# Tuning a helical minibinder against an mRNA interferase

The starting design is a 64-residue minibinder that lays two helices across the strands and loops of its target, an mRNA interferase.

Target sequence: MRKAIRRGDLFYADLNPVVGSEQGGIRPVLVIQNDVGNHFSPTVVAAAITSRKAKNSLPTHILLENVPGLTPTSLLLLEQLRTIDRKRLRGYIGRISKEKMLEVDAALAISIGIGYPNERRTHNV

Starting binder sequence: SEDEYTEEDIAESIRMVGRNIAAGRGTPEERAESKAFYRAFVEHARQIADLPEEFREADRVLAQ

Co-folded model of the target and the binder:
Amino acid sequence: MRKAIRRGDLFYADLNPVVGSEQGGIRPVLVIQNDVGNHFSPTVVAAAITSRKAKNSLPTHILLENVPGLTPTSLLLLEQLRTIDRKRLRGYIGRISKEKMLEVDAALAISIGIGYPNERRTHNV
Amino acid sequence: SEDEYTEEDIAESIRMVGRNIAAGRGTPEERAESKAFYRAFVEHARQIADLPEEFREADRVLAQ
Repeated sequence: MRKAIRRGDLFYADLNPVVGSEQGGIRPVLVIQNDVGNHFSPTVVAAAITSRKAKNSLPTHILLENVPGLTPTSLLLLEQLRTIDRKRLRGYIGRISKEKMLEVDAALAISIGIGYPNERRTHNV
Repeated sequence: SEDEYTEEDIAESIRMVGRNIAAGRGTPEERAESKAFYRAFVEHARQIADLPEEFREADRVLAQ
């Protein structure tokens, strides 16, 4: 695959094999790795996307609606982070907006436990 | 550099993902979900690209 990989890109990825509750199968992922890593590393860090409806919202779930190339309602799972070899990427889908990436950044910080919980974040979880 | 998203990139995505779906790997739920995403991707691709061979193959994959 010759498409350049950038943070905020959506790609199909083959996430198999998996164990237990890991998200598997060929599915869209969002690239969350910084662009220096995307340029130089044989691997990327990505988050899985599912077409299934969320029963309850979690602070690590970001709703993606009407994103071109995805199902009309899709859910980004920032607790399903994986470091994957670039060879797992199967095809480019598109990019999410910079505005949505700000939501992703906040949810990712929660998912990986960085920063101190603050009053506003605690009430919004 | 800054490679643009091209019609050939779309074609490659359709072919590569289609082959993975056609291989039939994964649980029934994973396969159904992959097909749902693929259908949405192909529908979007039809709006922005002219790829009759790839769309015919995608239709075959989605029909199985």

On binder helix 1, Ser13, Met16, Val17 and Asn20 cover target Tyr12, Ile26 and the strand from Arg90 to Tyr92. On helix 2, Glu33 forms a salt bridge with target Arg27, while the binder's Phe37 and Phe41 rest against target Tyr12. All structures and binding effects here are predicted by computation, not measured in a lab.

Each trial applies one or more swaps to the baseline, meaning the best design so far.

## Trial 1: Ala40Leu

With Ala40Leu in helix 2, predicted affinity is lower. Alanine sits against target loop residues Leu70 and Thr71. Leucine keeps these neighbours and reaches target Tyr12, but the binder adopts a different pose, suggesting that the extra bulk does not fit the original one. Alanine stays.

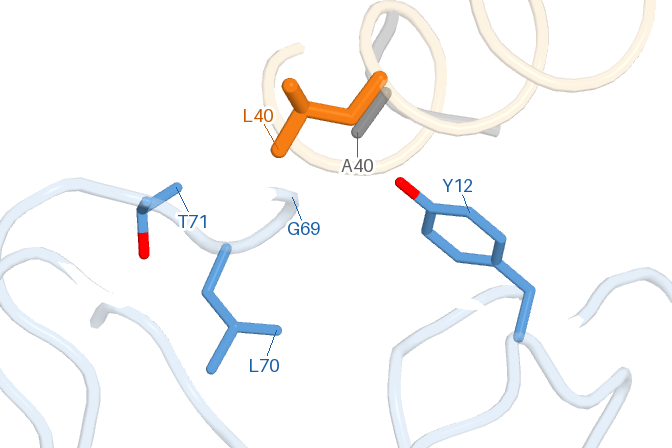
Ala40Leu, with the old binder overlaid on the new pose, the old side chain gray, the new one orange, and target Tyr12, Leu70 and Thr71 blue. Only one of the repeated predictions is pictured each time, with dashes for its possible hydrogen bonds; some don't hold up in repeat predictions, and the text doesn't count them.

## Trial 2: Met16Ser and Glu30Asp

Pairing Met16Ser in helix 1 with Glu30Asp in helix 2 is predicted to boost binding. Serine keeps methionine's contact with target Arg90 and adds a hydrogen bond to its backbone. Binder Asn20 now meets that arginine too.

Where Glu30 lies against target Gly24, the shorter aspartate touches Gly25 and forms salt bridges with target Arg27 and Arg52. Either swap could be responsible, and both enter the baseline.

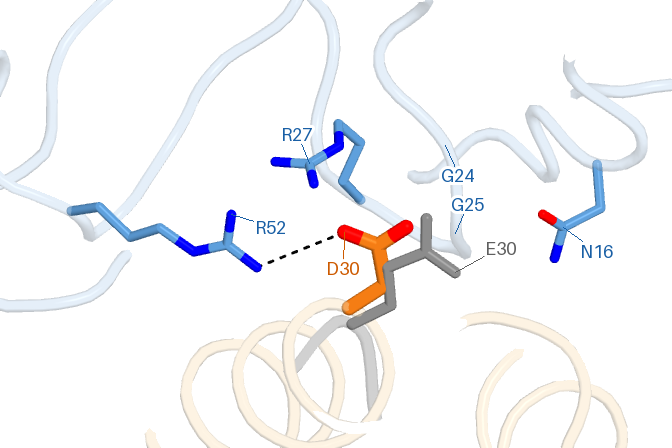
Glu30Asp beside target Gly24, Gly25, Arg27 and Arg52.

## Trial 3: Arg25Lys

Arg25Lys, in the loop between the helices, leaves predicted affinity about the same. Arginine's salt bridge with target Asp14 disappears, and lysine only grazes target Asn16, so that bridge seems to contribute little. The baseline keeps arginine.

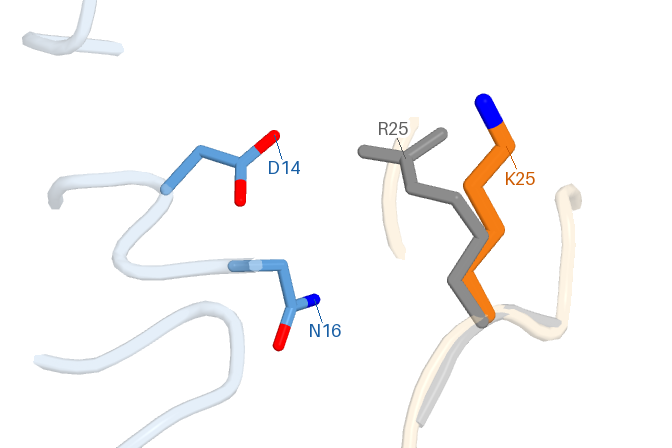
Arg25Lys near target Asp14 and Asn16.

## Trial 4: Glu4Trp and Ala40Tyr

When Glu4Trp in the N-terminal loop joins Ala40Tyr in helix 2, the modelled interface deteriorates. Glutamate hardly reaches target Lys3, whereas Trp4 hydrogen-bonds to it through the binder backbone and lies along target Lys3, Ala4 and Arg6. Tyrosine extends alanine's contact with target Thr71 to Leu70 and Pro72.

These added contacts do not explain the loss. Bulk at position 40 may again be the problem, though tryptophan could share the blame. Neither swap is kept.

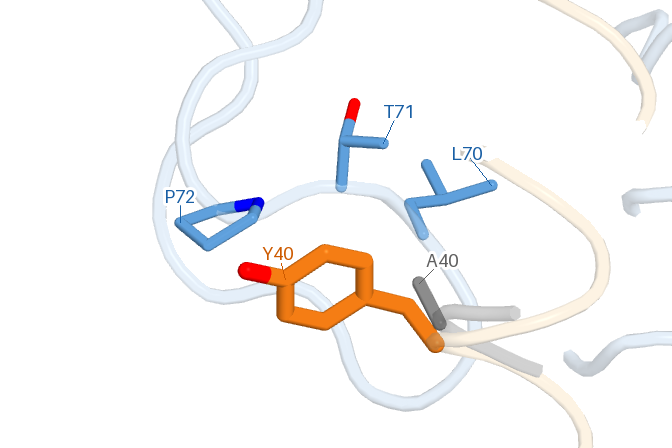
Ala40Tyr with target Leu70, Thr71 and Pro72.

## Trial 5: Ser16Thr and Val17Thr

The helix 1 swaps Ser16Thr and Val17Thr give a far lower predicted affinity. Thr16 still touches target Arg90 but lacks serine's hydrogen bond to its backbone. Thr17 retains valine's contact with target Tyr12 and loses Ile26. Binder Arg25 also ends up near the like-charged target Arg90.

A hydroxyl in a hydrophobic contact is a plausible cost, as is the modest helix propensity of adjacent threonines. The effects cannot be separated, and both swaps are dropped.

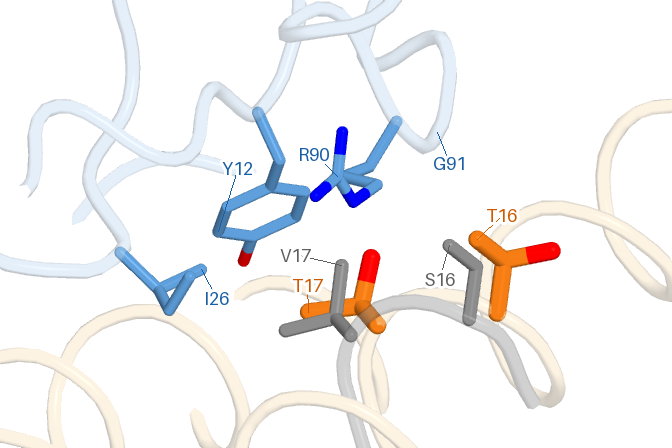
Ser16Thr and Val17Thr facing target Tyr12, Ile26, Arg90 and Gly91.

## Trial 6: Ser13Pro and Ile21Met

Together, Ser13Pro and Ile21Met in helix 1 are predicted to diminish binding. Proline stays against target Gly91 but cannot make serine's hydrogen bond to the backbone of target Tyr92. Methionine gives up isoleucine's faint contact with target Ile26.

Target Arg90 also loses its hydrogen bond from binder Ser16 and its contact with binder Asn20, perhaps because proline disturbs the helix. The baseline stands.

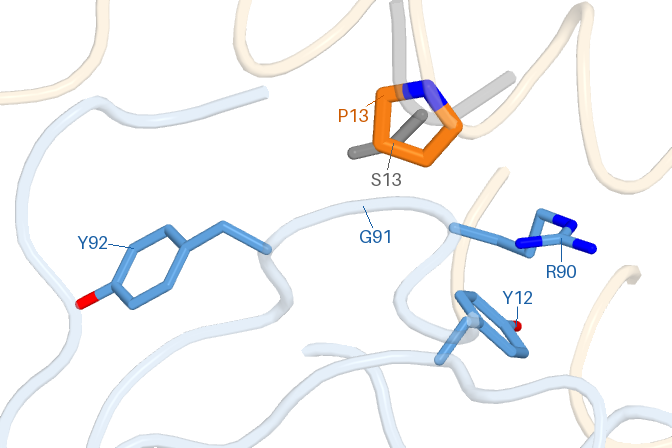
Ser13Pro next to target Tyr12, Gly91 and Tyr92.

## Trial 7: Glu33Arg

With Glu33Arg in helix 2, the modelled interface deteriorates sharply. Glutamate forms salt bridges with target Arg27 and Arg52 and hydrogen-bonds to Thr50 and Ser51. Arginine holds on to Thr50 but brings positive charge up to those same target arginines, and binder Asp30 loses its bridge to Arg52. Repulsion is the likely cause, and glutamate stays.

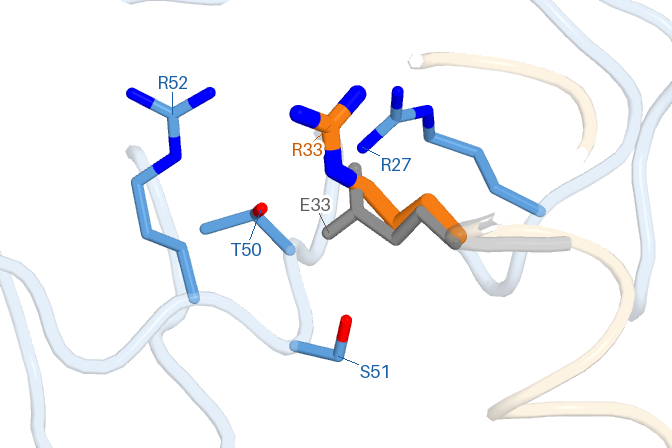
Glu33Arg among target Arg27, Thr50, Ser51 and Arg52.

## Trial 8: Asp30Glu and Ser34Asp

Combining Asp30Glu and Ser34Asp in helix 2 lowers predicted affinity. Glu30 lacks aspartate's salt bridges with target Arg27 and Arg52, merely brushing Gln23 and Gly24. Asp34 still touches target Ile26 but loses serine's hydrogen bond to its backbone. Helix 1 also sheds contacts with target Arg90 and Gly91. Either swap could account for the drop, and neither carries forward.

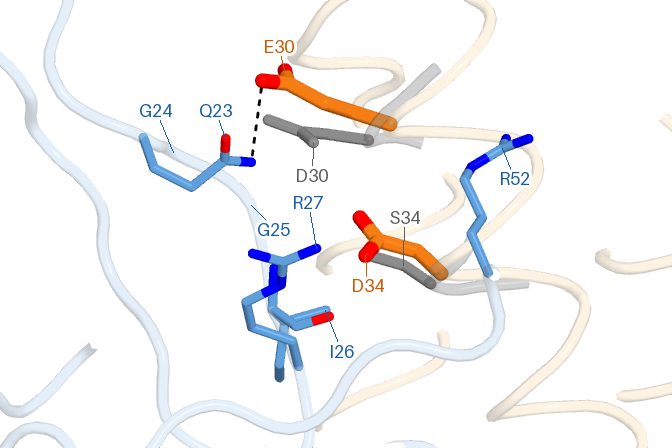
Asp30Glu and Ser34Asp alongside target Gln23 to Arg27 and Arg52.

## Trial 9: Ser13Thr

For Ser13Thr in helix 1, predicted affinity is higher. Threonine preserves serine's contact with target Gly91 and its hydrogen bond to the Tyr92 backbone, and it also reaches target Tyr12. The extra methyl group probably fills a small space by that ring without sacrificing the hydroxyl. Thr13 joins the baseline.

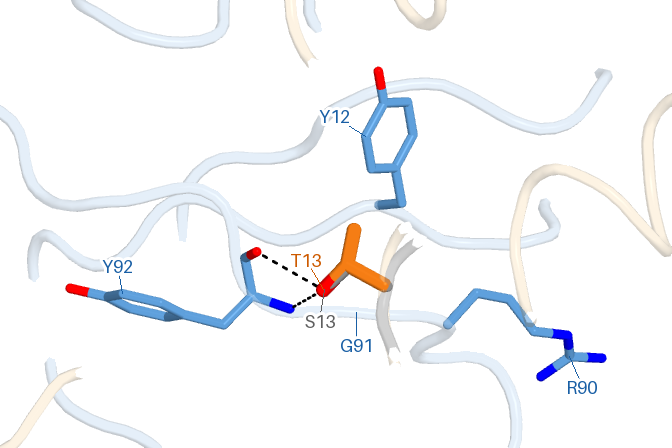
Ser13Thr with target Tyr12, Arg90, Gly91 and Tyr92.

## Trial 10: Glu33Gln

Glu33Gln makes little difference to predicted binding. Glutamate's salt bridges go, as does the one from binder Asp30 to target Arg52. However, the amide hydrogen-bonds to target Arg27, Thr50 and the Ser51 backbone, and binder Asn20 gains a hydrogen bond to target Asp14.

Set beside Glu33Arg, this suggests that the site needs a hydrogen-bonding partner free of positive charge, while negative charge is optional. Glu33 remains.

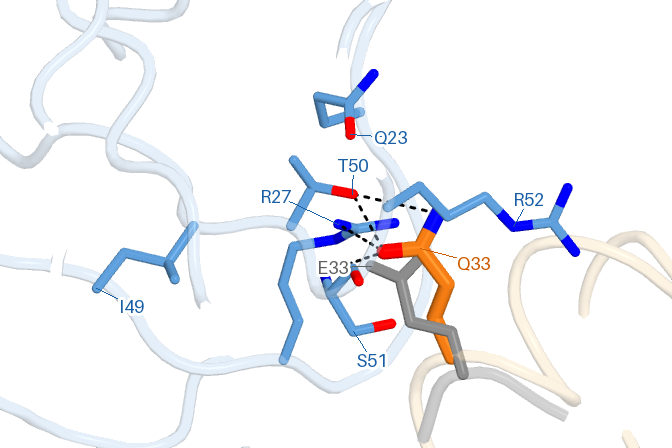
Glu33Gln amid target Arg27, Thr50, Ser51 and Arg52.

## Trial 11: Glu12Asp

After Glu12Asp in helix 1, the modelled interface is essentially unchanged. Glutamate only skims target Arg90, and the shorter aspartate finds no lasting partner, so there is apparently little to lose. The swap is not adopted.

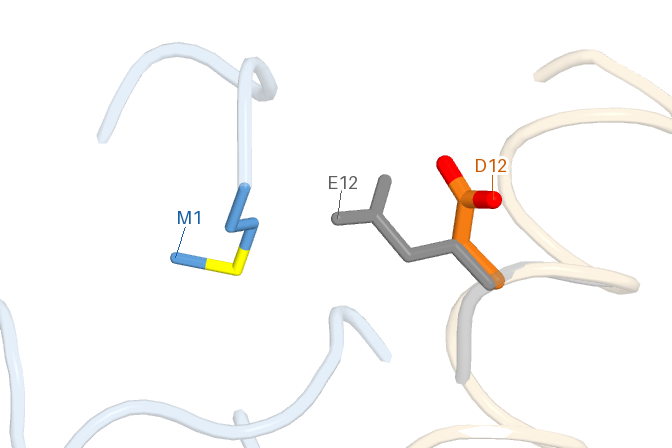
Glu12Asp shown with target Met1.

## Trial 12: Phe37Leu

Phe37Leu in helix 2 is predicted to diminish binding greatly. The phenyl ring nestles among target Tyr12, Pro28, Ile49, Thr50, Ser51 and Thr71. Leucine picks up target Arg27 but no longer reaches Ile49, Thr50 or Thr71. Farther off, binder Asp3 loses a salt bridge with target Arg6.

Hydrophobicity alone seems insufficient, as this pocket appears to need the ring's breadth. Phenylalanine stays.

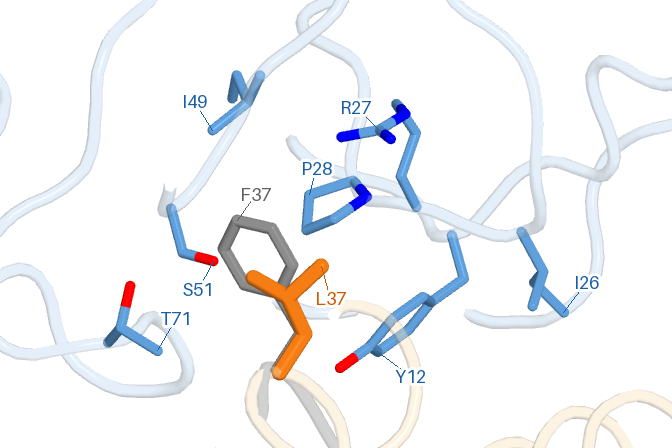
Phe37Leu surrounded by target Tyr12, Pro28, Ile49, Ser51 and Thr71.

## Trial 13: Asn20His and Asp30Glu

With Asn20His in helix 1 and Asp30Glu in helix 2, predicted affinity holds about level. Histidine stays on target Ile26 and trades Arg90 for Asp14. Glu30 again lacks the arginine salt bridges, but here it hydrogen-bonds to target Asn16 and rests on Gly24 and Gly25.

The new contacts may offset the lost ones, or the bridges may matter little, which would point to Ser34Asp as the cost in trial 8. The baseline is retained.

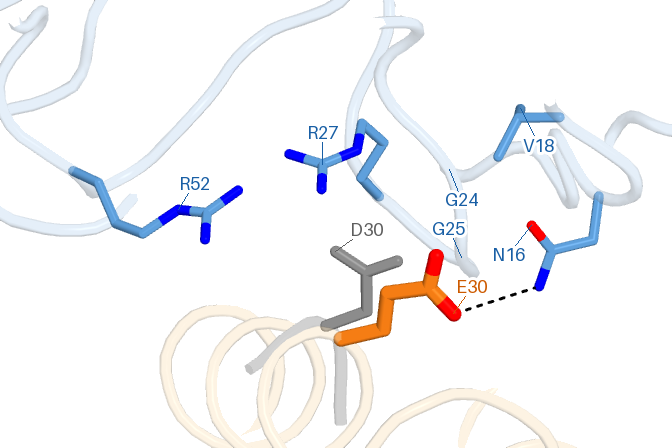
Asp30Glu near target Asn16, Gly24, Gly25, Arg27 and Arg52.

## Trial 14: Tyr5Pro

With Tyr5Pro in the N-terminal loop, the modelled interface improves. Tyrosine leans on target Tyr92 alone, whereas proline also meets Ile93. Nearby, binder Asp3 gains a salt bridge with target Arg95 and a hydrogen bond from its own backbone to Tyr92. Proline's restricted backbone may hold the loop in a shape that suits this strand. Pro5 is carried forward.

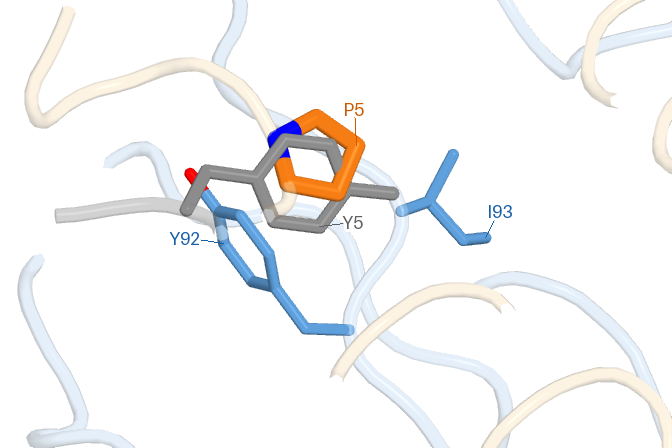
Tyr5Pro against target Tyr92 and Ile93.

## Trial 15: Glu29Arg

Glu29Arg in helix 2 has no appreciable effect on predicted affinity. Both residues lie against target Arg52, but the swap removes a hydrogen bond from the binder backbone and brings like charges close. The contacts do not explain this tolerance, though the side chain may have more freedom here than at position 33. Glu29 is kept.

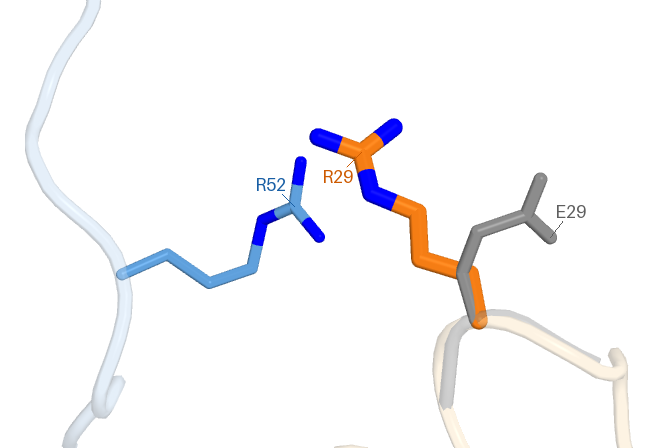
Glu29Arg beside target Arg52.

## Trial 16: Thr13Trp

For Thr13Trp in helix 1, predicted affinity is much lower. Tryptophan touches target Met1, Gly91 and Tyr92 but forfeits threonine's Tyr12 contact and its hydrogen bond to the Tyr92 backbone. Although contacts appear elsewhere, binder Asp3 lets go of target Tyr92 and Arg95. The indole is probably too large to sit this close to the strand, and threonine stays.

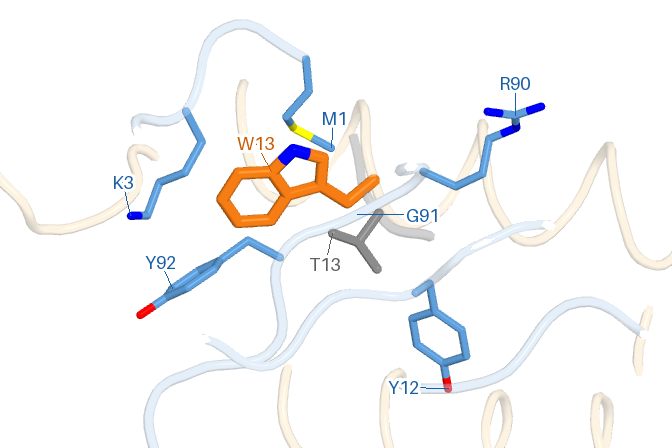
Thr13Trp with target Met1, Tyr12, Gly91 and Tyr92.

## Trial 17: Ala40Thr

Ala40Thr leaves predicted binding much as it is. Threonine touches target Thr71 just as alanine does. Meanwhile, binder Phe37 gains contact with target Arg27, and binder Glu33 sits less closely against target Thr50. A small increase in size seems acceptable here, but the baseline keeps alanine.

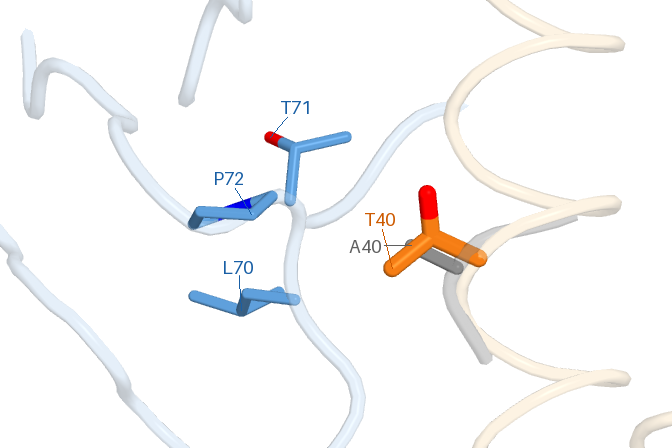
Ala40Thr next to target Leu70, Thr71 and Pro72.

## Trial 18: Ser16Gln

Ser16Gln in helix 1 yields a similar predicted affinity. Glutamine stays against target Arg90 without serine's hydrogen bond to its backbone. That bond therefore looks dispensable, making Val17Thr the likelier culprit in trial 5, though it is never tested alone. Serine remains.

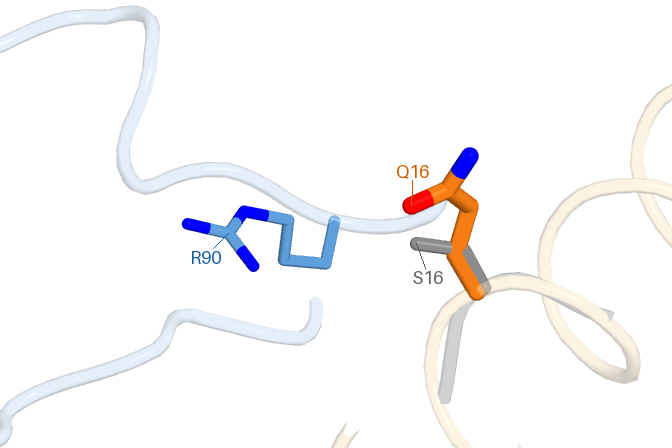
Ser16Gln facing target Arg90.

## The final design and what the target wants

The best design is the baseline from trial 14, carrying Tyr5Pro, Ser13Thr, Met16Ser and Glu30Asp. Its predicted affinity is far higher than the starting design's, and its interface is modelled with confidence.

Final binder sequence: SEDEPTEEDIAETIRSVGRNIAAGRGTPEDRAESKAFYRAFVEHARQIADLPEEFREADRVLAQ

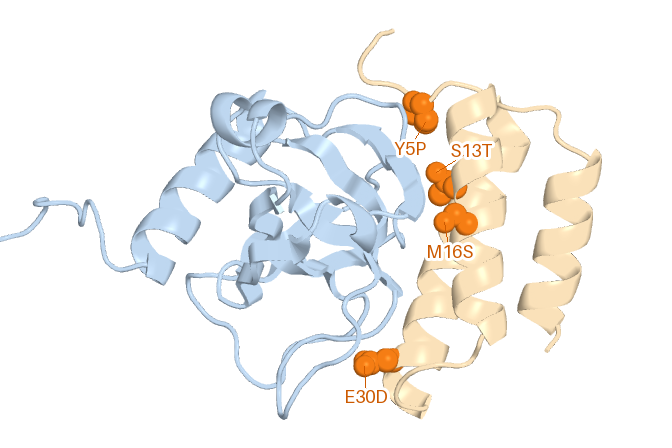
The whole final complex, with the target pale blue, the binder pale orange and side chains that differ from the start as orange spheres.

The predictions favor a close hydrophobic fit around target Tyr12, with a broad aromatic ring at binder position 37, accompanied by Val17 and the untested Phe41. Along the target strand containing Tyr92, they favor proline at binder loop position 5 and a small hydroxyl-bearing residue at 13, preferably threonine.

Facing target Arg27 and Arg52, the models prefer glutamate or glutamine at binder position 33. Asp30 and Ser16 help as a pair, although neither appears indispensable, and Ser34 is probably worth keeping for its bond to the target Ile26 backbone. Binder positions 12, 25 and 29 tolerate the swaps tried.

The clearest things to avoid, by these predictions, are arginine at 33, leucine at 37 and tryptophan at 13, followed by bulky residues at 40. Proline at 13, threonine at 17 and aspartate at 34 are also suspect, but the evidence against them comes only from paired swaps.